# Nanobody design against an AlpA family phage regulatory protein

The starting design is a 122-residue nanobody (VHH) modelled against an AlpA family phage regulatory protein from Pseudomonadaceae.

Target sequence: MKQKKPANPPAPLLFTMAEVMELLKYKSRQAVYDLLRRDETFPRPRRTPTGYLVWLSAEVFAWVSALPVAEFTGADAIEAHALRELEAAR

Starting design: QVQLAESGGGLVQAGGSLRLSCAASGRISSFDAMGWFRQAPGKERDFVAGIIISKGYTYYADSVKGRFTITRDNYKNTLYLQMDSLKPEDTAVYYCKGVRIGDGGIVLYAVWGQGTLVTVSS

Here is the predicted structure of the unmutated complex.
Amino acid sequence: MKQKKPANPPAPLLFTMAEVMELLKYKSRQAVYDLLRRDETFPRPRRTPTGYLVWLSAEVFAWVSALPVAEFTGADAIEAHALRELEAAR
Amino acid sequence: QVQLAESGGGLVQAGGSLRLSCAASGRISSFDAMGWFRQAPGKERDFVAGIIISKGYTYYADSVKGRFTITRDNYKNTLYLQMDSLKPEDTAVYYCKGVRIGDGGIVLYAVWGQGTLVTVSS
């Protein structure tokens, strides 16, 4: 049975480093490595047999969707705002 | 700043369909991601479906995959949620959300609509 075609392009299952950088608006690969080092909640990549880093795209989207709205004060204020946004989004 | 307004909610029988609209007061391309959330009475607000605006990539909660479809119309600055095969457990207030991401992955702002009620009778 033929189903109605989706109106949007299908999401790729995997994001490359370049696609992660584009979504997060990072200017360098080092910024992504620094994020991986400092933030355990950011999704861990997988490594392909050829050595490329790839992410499950749904995991990256979920992480971005949970990010707090920036408050232009200290990191503690950013964290408190994130909790309020997560509660509003639940 | 862009405002969001939902419409299209109502009462529908189980197995039926509804299409929700989320009209933006400005360009939806000013958001990096948009999505639909829902809150059932006495429950917390849950993610339903999301889209990366620049690429059109869509993501769905497991409970709605195959039944709901998120789309957008950049010309009309409107986000849609087509809801098919509705079940009583889909009863909730549905909210539209948009976020803008700044350099370095910082969420600059998030905007919510006021919500639209969907009631699915058994």

Residues are numbered sequentially along each chain, without an antibody numbering scheme. All structures and binding effects here are computed, so however reasonable they look, they remain unmeasured predictions.

Binder residues A33 in CDR1, F47 in the framework, and I52 and Y59 in CDR2 gather around target F61, which lies on a helix. Binder Y57 rests on target A11, P12 and F15, and salt bridges join binder D32 to target K25 and binder K55 to target E22. CDR3 makes backbone hydrogen bonds with target L24, K25 and A70 and packs against target V64, L67 and V69.

Each mutant carries one edit to the binder and is compared with the best design so far.

## The CDR2 strand and the middle of CDR3

The first mutant, Y59G, removes a CDR2 ring that lies against target A11, S57, A58 and F61. It is predicted to bind more weakly than the starting design, and it cannot be placed on the target with confidence. Glycine leaves nothing to cover this largely nonpolar patch and may also loosen the strand.

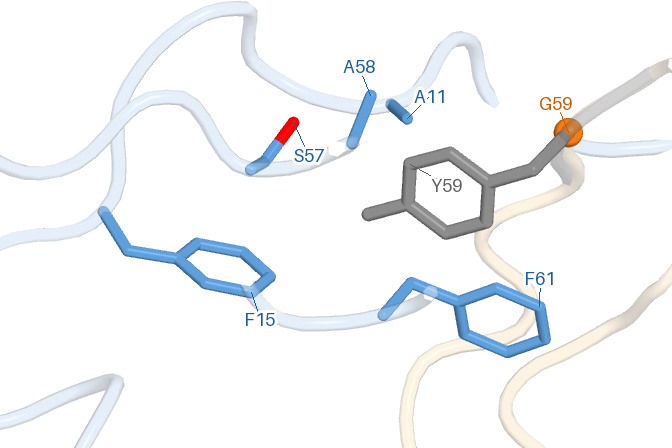
Y59G laid onto the earlier pose near target A11, F15, S57, A58 and F61, with the old side chain in gray, the new one in orange and target residues in blue. Throughout, dashed lines are the polar contacts of just the one model drawn; only those that persist from model to model count as bonds in the text.

G50M adds a long side chain where CDR2 only grazes target F61. Predicted affinity falls, again without a reliable pose. Glycine may be leaving room for the target helix, room that methionine would take up.

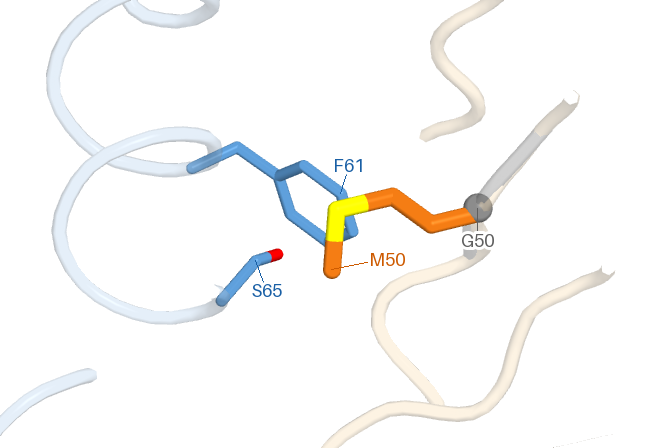
G50M laid onto the earlier pose, beside target F61 and S65.

In CDR3, G102D puts a negative charge on a residue that just brushes target L24 and K25. The edit is predicted to be tolerated, with no real gain, and the starting design stays. The aspartate remains at the fringe and forms no salt bridge with target K25, which probably explains its lack of effect.

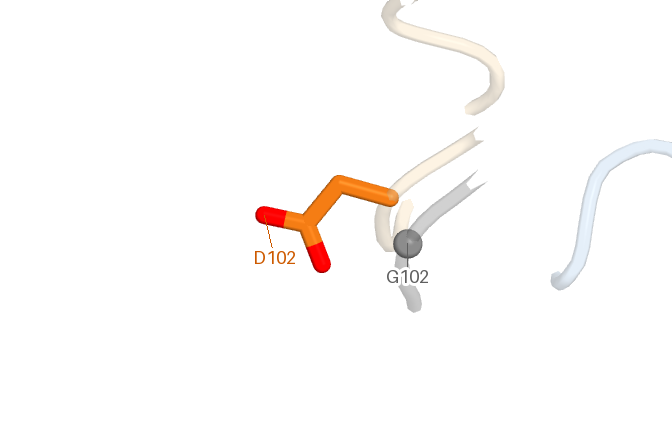
G102D with the old binder laid onto the new pose and no target residue near enough to draw.

## CDR2 against target F15, L23 and F61

I52W enlarges a CDR2 side chain that packs against target L23 and F61. This mutant is predicted to bind far more tightly and becomes the best design so far. Tryptophan keeps those partners and also reaches target F15 and E22, so its broad ring probably fills a hollow that isoleucine only partly occupies. In CDR3, binder R100 gains a salt bridge with target E87, and the backbone of binder L108 hydrogen-bonds to target R84.

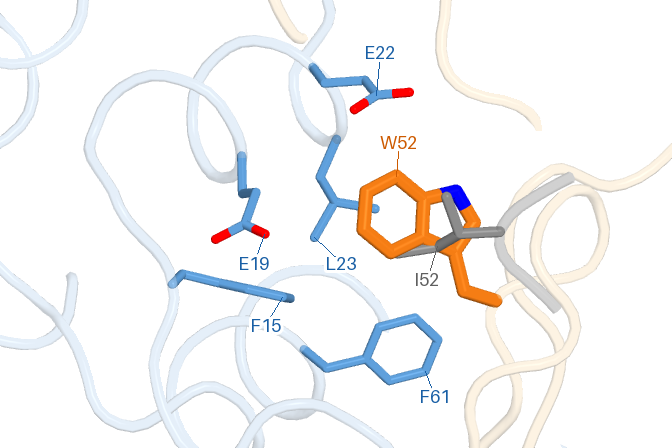
I52W among target F15, E19, E22, L23 and F61.

Next door, I51L reshapes a residue with only marginal contact to target F61. Predicted affinity is essentially unchanged, and the edit is not kept. Leucine merely skims target N8 and F61, while binder W52 adds contact with target V60. CDR3 loses its links to target E87 and R84 and its packing on target V69, which suggests that these contacts are not the main source of the tryptophan's advantage.

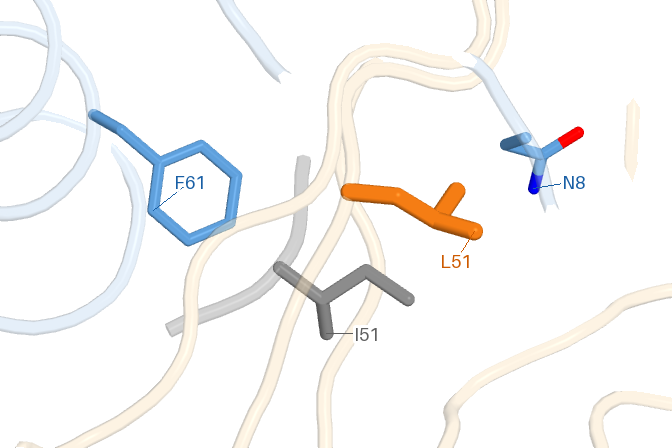
I51L near target N8 and F61.

W52T puts a small, polar residue in place of the ring wedged among target F15, E22, L23 and F61. It scores far below the best design so far, and no dependable pose emerges. Threonine is presumably too short to fill the hollow. Across threonine, isoleucine and tryptophan, the predictions favor the largest nonpolar surface.

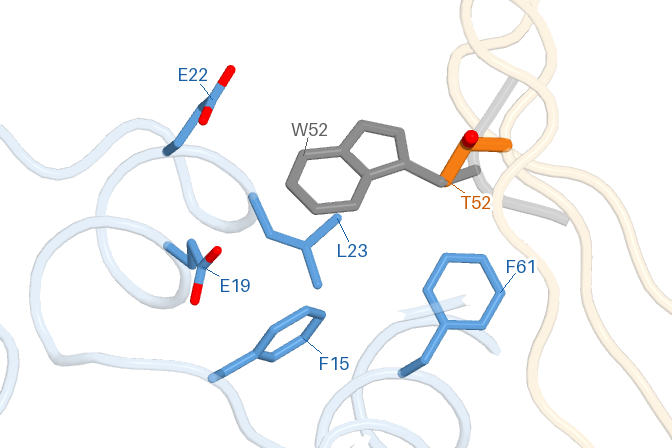
W52T laid onto the earlier pose, with target F15, E19, E22, L23 and F61.

## The base of CDR3 and the edge of CDR2

K97I replaces a lysine at the base of CDR3 that hydrogen-bonds to the backbone of target S65, A66 and L67. The edit is predicted to be severely damaging. Isoleucine has no steady contact with the target. Binder R100 also loses its salt bridge, and binder G104 shifts its backbone bond from target K25 to L24. A target helix ends near A66, and helix ends expose carbonyl oxygens that suit a positive hydrogen-bond donor, so losing that donor is the likely cause.

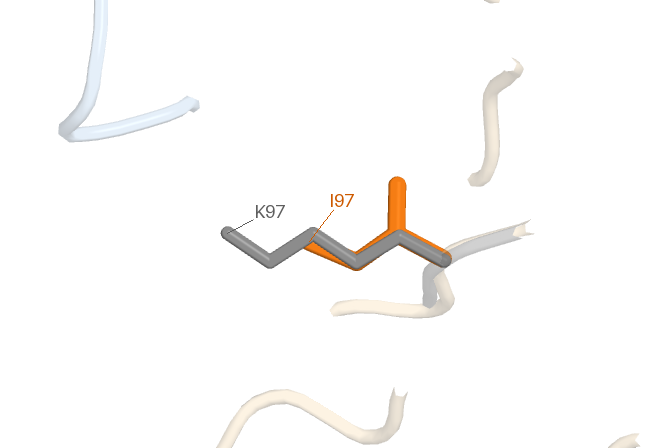
K97I with the old binder laid onto the new pose and no target residue close enough to show.

Y59F removes just the hydroxyl from the CDR2 ring, which by now touches target A11, F15, S57, A58 and F61. It is predicted to strengthen binding and joins W52 in the best design so far. Phenylalanine has the same partners, so the contacts alone do not explain the gain. One possibility is that the hydroxyl is costly to bury in a mostly nonpolar patch.

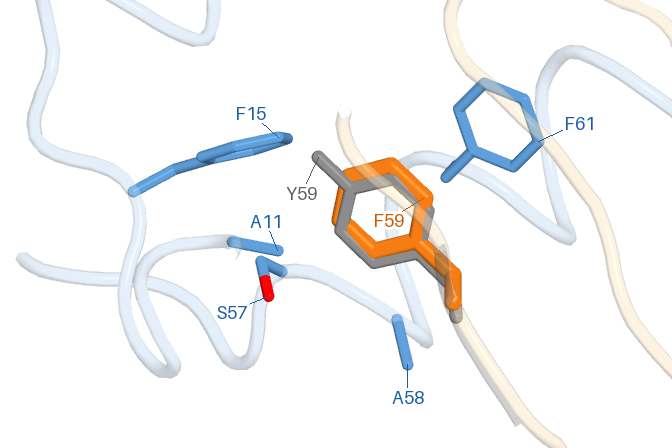
Y59F against target A11, F15, S57, A58 and F61.

V99L lengthens a CDR3 side chain that hardly reaches target S65. Predicted affinity rises, and L99 is carried forward with W52 and F59. Leucine now packs against target S65, although binder I101 loses its contact with target V64. The extra carbon probably closes a small gap beside the target helix.

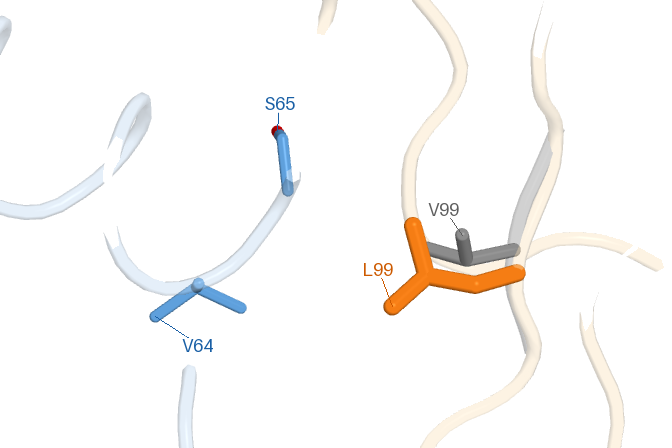
V99L beside target V64 and S65.

Further along CDR3, A110S adds a hydroxyl to a residue in slight contact with target V69. The mutant scores about level with the best design so far and is set aside. Serine touches target V69 just as lightly, so the position seems too peripheral for a small polar group to matter.

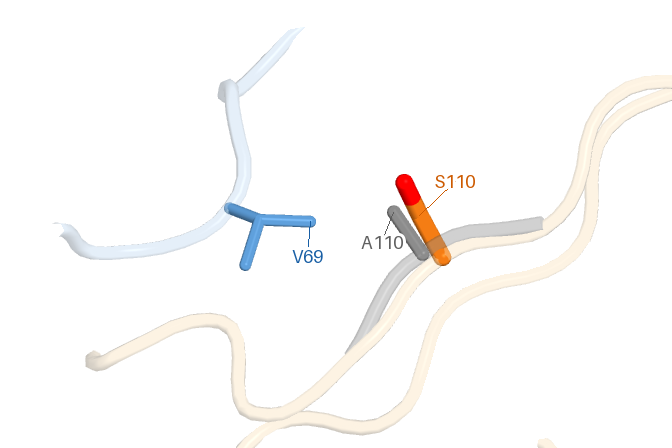
A110S next to target V69.

F59V swaps the CDR2 ring spanning target A11, F15, S57, A58 and F61 for a short, branched side chain. This is predicted to weaken binding. Valine retains only target A58 and F61. Binder W52 gains contact with target E19 and binder T58 hydrogen-bonds to the backbone of target P9, but these apparently fail to make up for the uncovered surface.

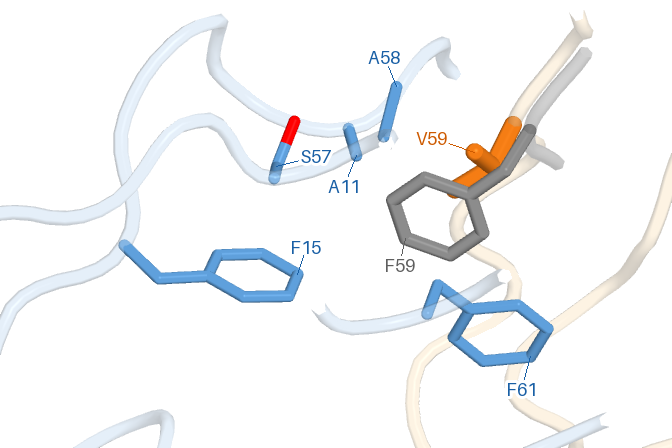
F59V with target A11, F15, S57, A58 and F61.

K97R changes the charged group that now bonds to the backbone of target S65 and L67. It is predicted to be tolerated without advantage, so lysine stays. Arginine makes the same hydrogen bonds. Together with the isoleucine result, this suggests that the site needs a long, positive donor and that either residue can supply it.

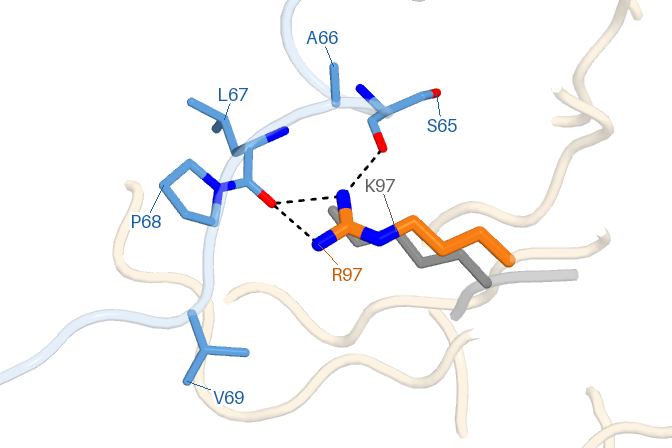
K97R near the target stretch from S65 to V69.

L99Y places an aromatic ring where the CDR3 leucine packs against target S65. The mutant is predicted to bind much more weakly. Tyrosine still packs there and adds a hydrogen bond to that serine, and binder I101, G104 and I106 pick up contacts. However, binder K97 loses its bond to the backbone of target L67, and binder V107 comes away from target P68. The ring may be too bulky for a gap that leucine fits, disturbing its neighbors.

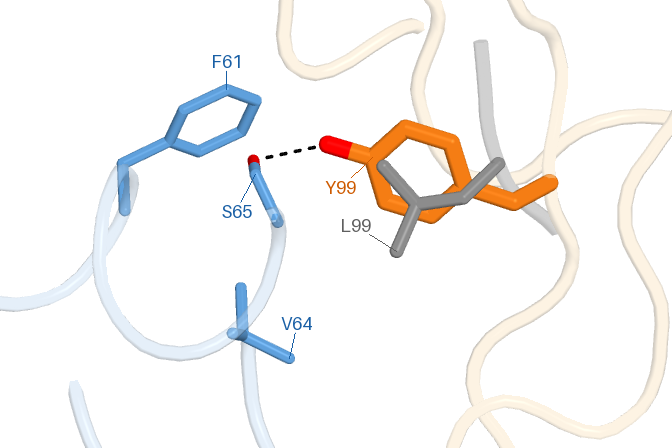
L99Y beside target F61, V64 and S65.

A110V offers a larger nonpolar group at the CDR3 position that grazes target V69. Predicted affinity holds about steady, and the edit is not adopted. Valine does pack against target P68 and V69, and binder L108 reaches target L83. These added contacts bring no clear benefit, perhaps because they lie at the rim of the interface.

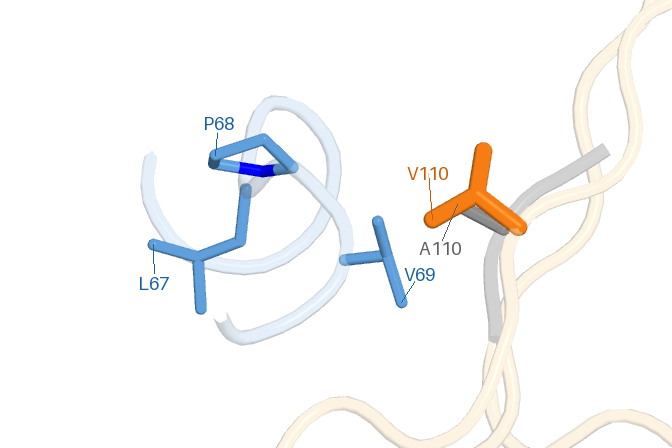
A110V against target L67, P68 and V69.

## Around target F61 and L24

M34S shortens a CDR1 residue that has only a glancing contact with target F61. The edit is predicted to be neutral and is left out. Serine makes no lasting target contact, while binder T58 settles against target N8 and binder K97 bonds to the backbone of target A66. The methionine seems to contribute little directly, though this position usually points into a nanobody's core and could matter for folding.

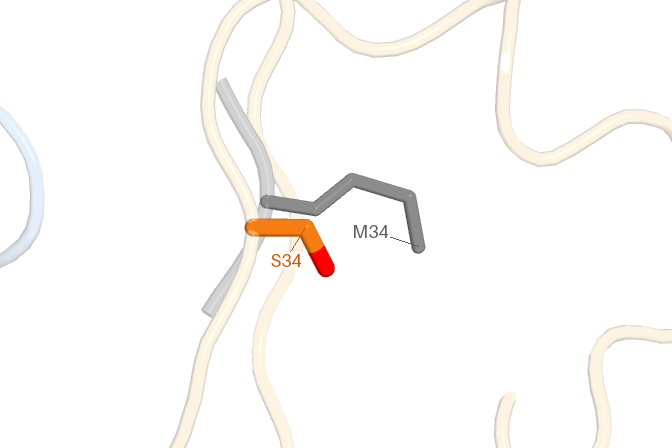
M34S, with no target residue within drawing range.

F59L keeps a fairly large nonpolar residue where the CDR2 ring covers target A11, F15, S57, A58 and F61. It scores below the best design so far. Leucine loses target A58 but holds the rest, and binder T58 gains packing on target N8 and hydrogen bonds to target P9. Since glycine, valine and leucine all fall short, the patch appears to prefer a flat aromatic face.

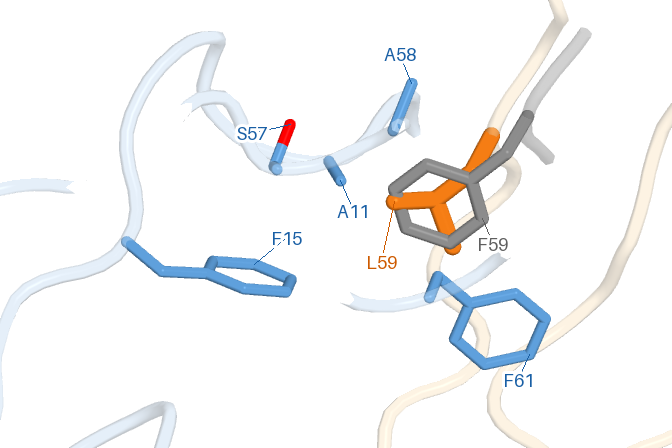
F59L among target A11, F15, S57, A58 and F61.

I101L moves the branch point of a CDR3 side chain that packs on target L24, at a residue whose backbone hydrogen-bonds to target K25. Predicted affinity drops. The hydrogen bond survives, but leucine packs on target K25 instead of L24. Binder F47 also loses contact with target S65, while binder L108 gains target L83. Isoleucine's shape probably suits the nonpolar target L24 better, and its branching near the backbone may help steady the loop.

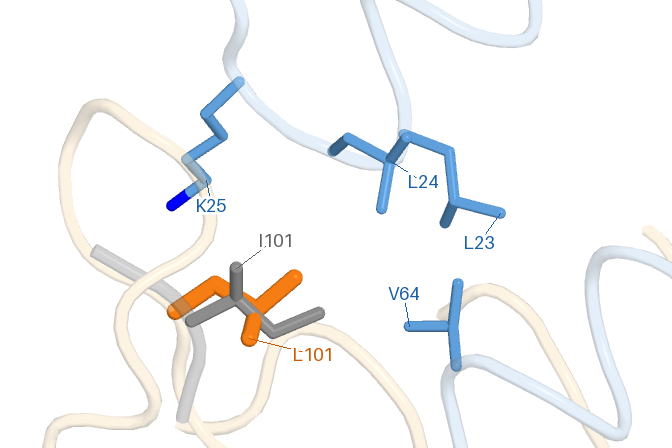
I101L near target L23, L24, K25 and V64.

G50Y sets a large ring on the CDR2 glycine that lightly touches target F61. It is predicted to weaken binding sharply. Tyrosine packs against target F61 and S65, and binder I51, Y57 and T58 gain contacts. Yet in the binder framework, F37 loses target S65 and A66, and F47 loses target F61. The ring likely props the target helix away from the framework, which agrees with the methionine result.

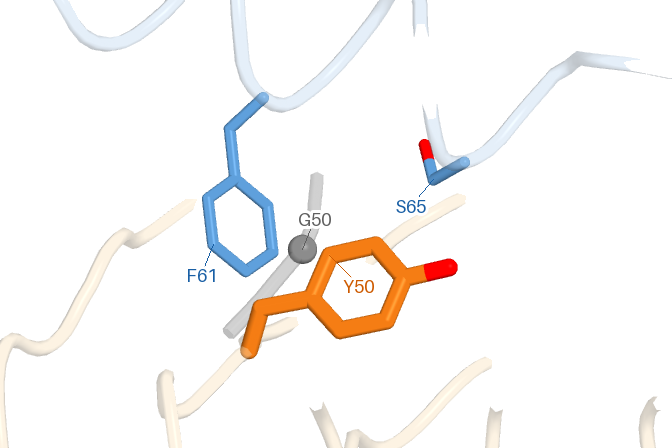
G50Y against target F61 and S65.

## The resulting design

The best design overall carries I52W, Y59F and V99L. It is predicted to bind far more tightly than the starting design, and its interface is modelled with confidence.

Final sequence: QVQLAESGGGLVQAGGSLRLSCAASGRISSFDAMGWFRQAPGKERDFVAGIWISKGYTFYADSVKGRFTITRDNYKNTLYLQMDSLKPEDTAVYYCKGLRIGDGGIVLYAVWGQGTLVTVSS

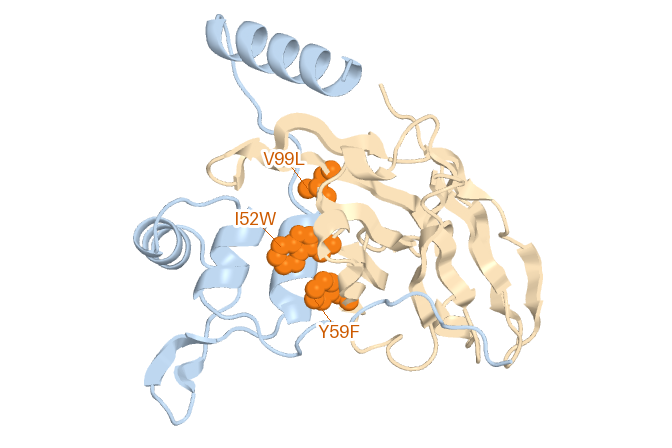
The whole final complex, with the target in pale blue, the binder in pale orange and the side chains that differ from the start as orange spheres.

## What this target wants from a binder

The predictions favor aromatic packing around target F15, L23 and F61. Tryptophan at binder position 52 gives the largest gain, and phenylalanine is the best residue tried at binder position 59. Smaller side chains fare worse at both. Binder position 50 is best left as glycine, apparently so that the target helix can rest on framework residues F37 and F47.

In CDR3, the predictions favor lysine or arginine at binder position 97, facing the backbone of target S65 to L67. They also favor leucine at binder position 99 against target S65, and isoleucine at binder position 101 against target L24. The salt bridges to target E22 and K25 appear in both the starting and final designs, but no edit tests them directly.

The edits tried at binder positions 34, 51, 102 and 110 make little predicted difference. The changes to avoid are shrinking binder residues 52 or 59, adding bulk at 50, placing a ring at 99 and removing the positive donor at 97. New contacts alone are a poor guide, since tyrosine at 50 or 99 adds them and still lowers predicted affinity steeply.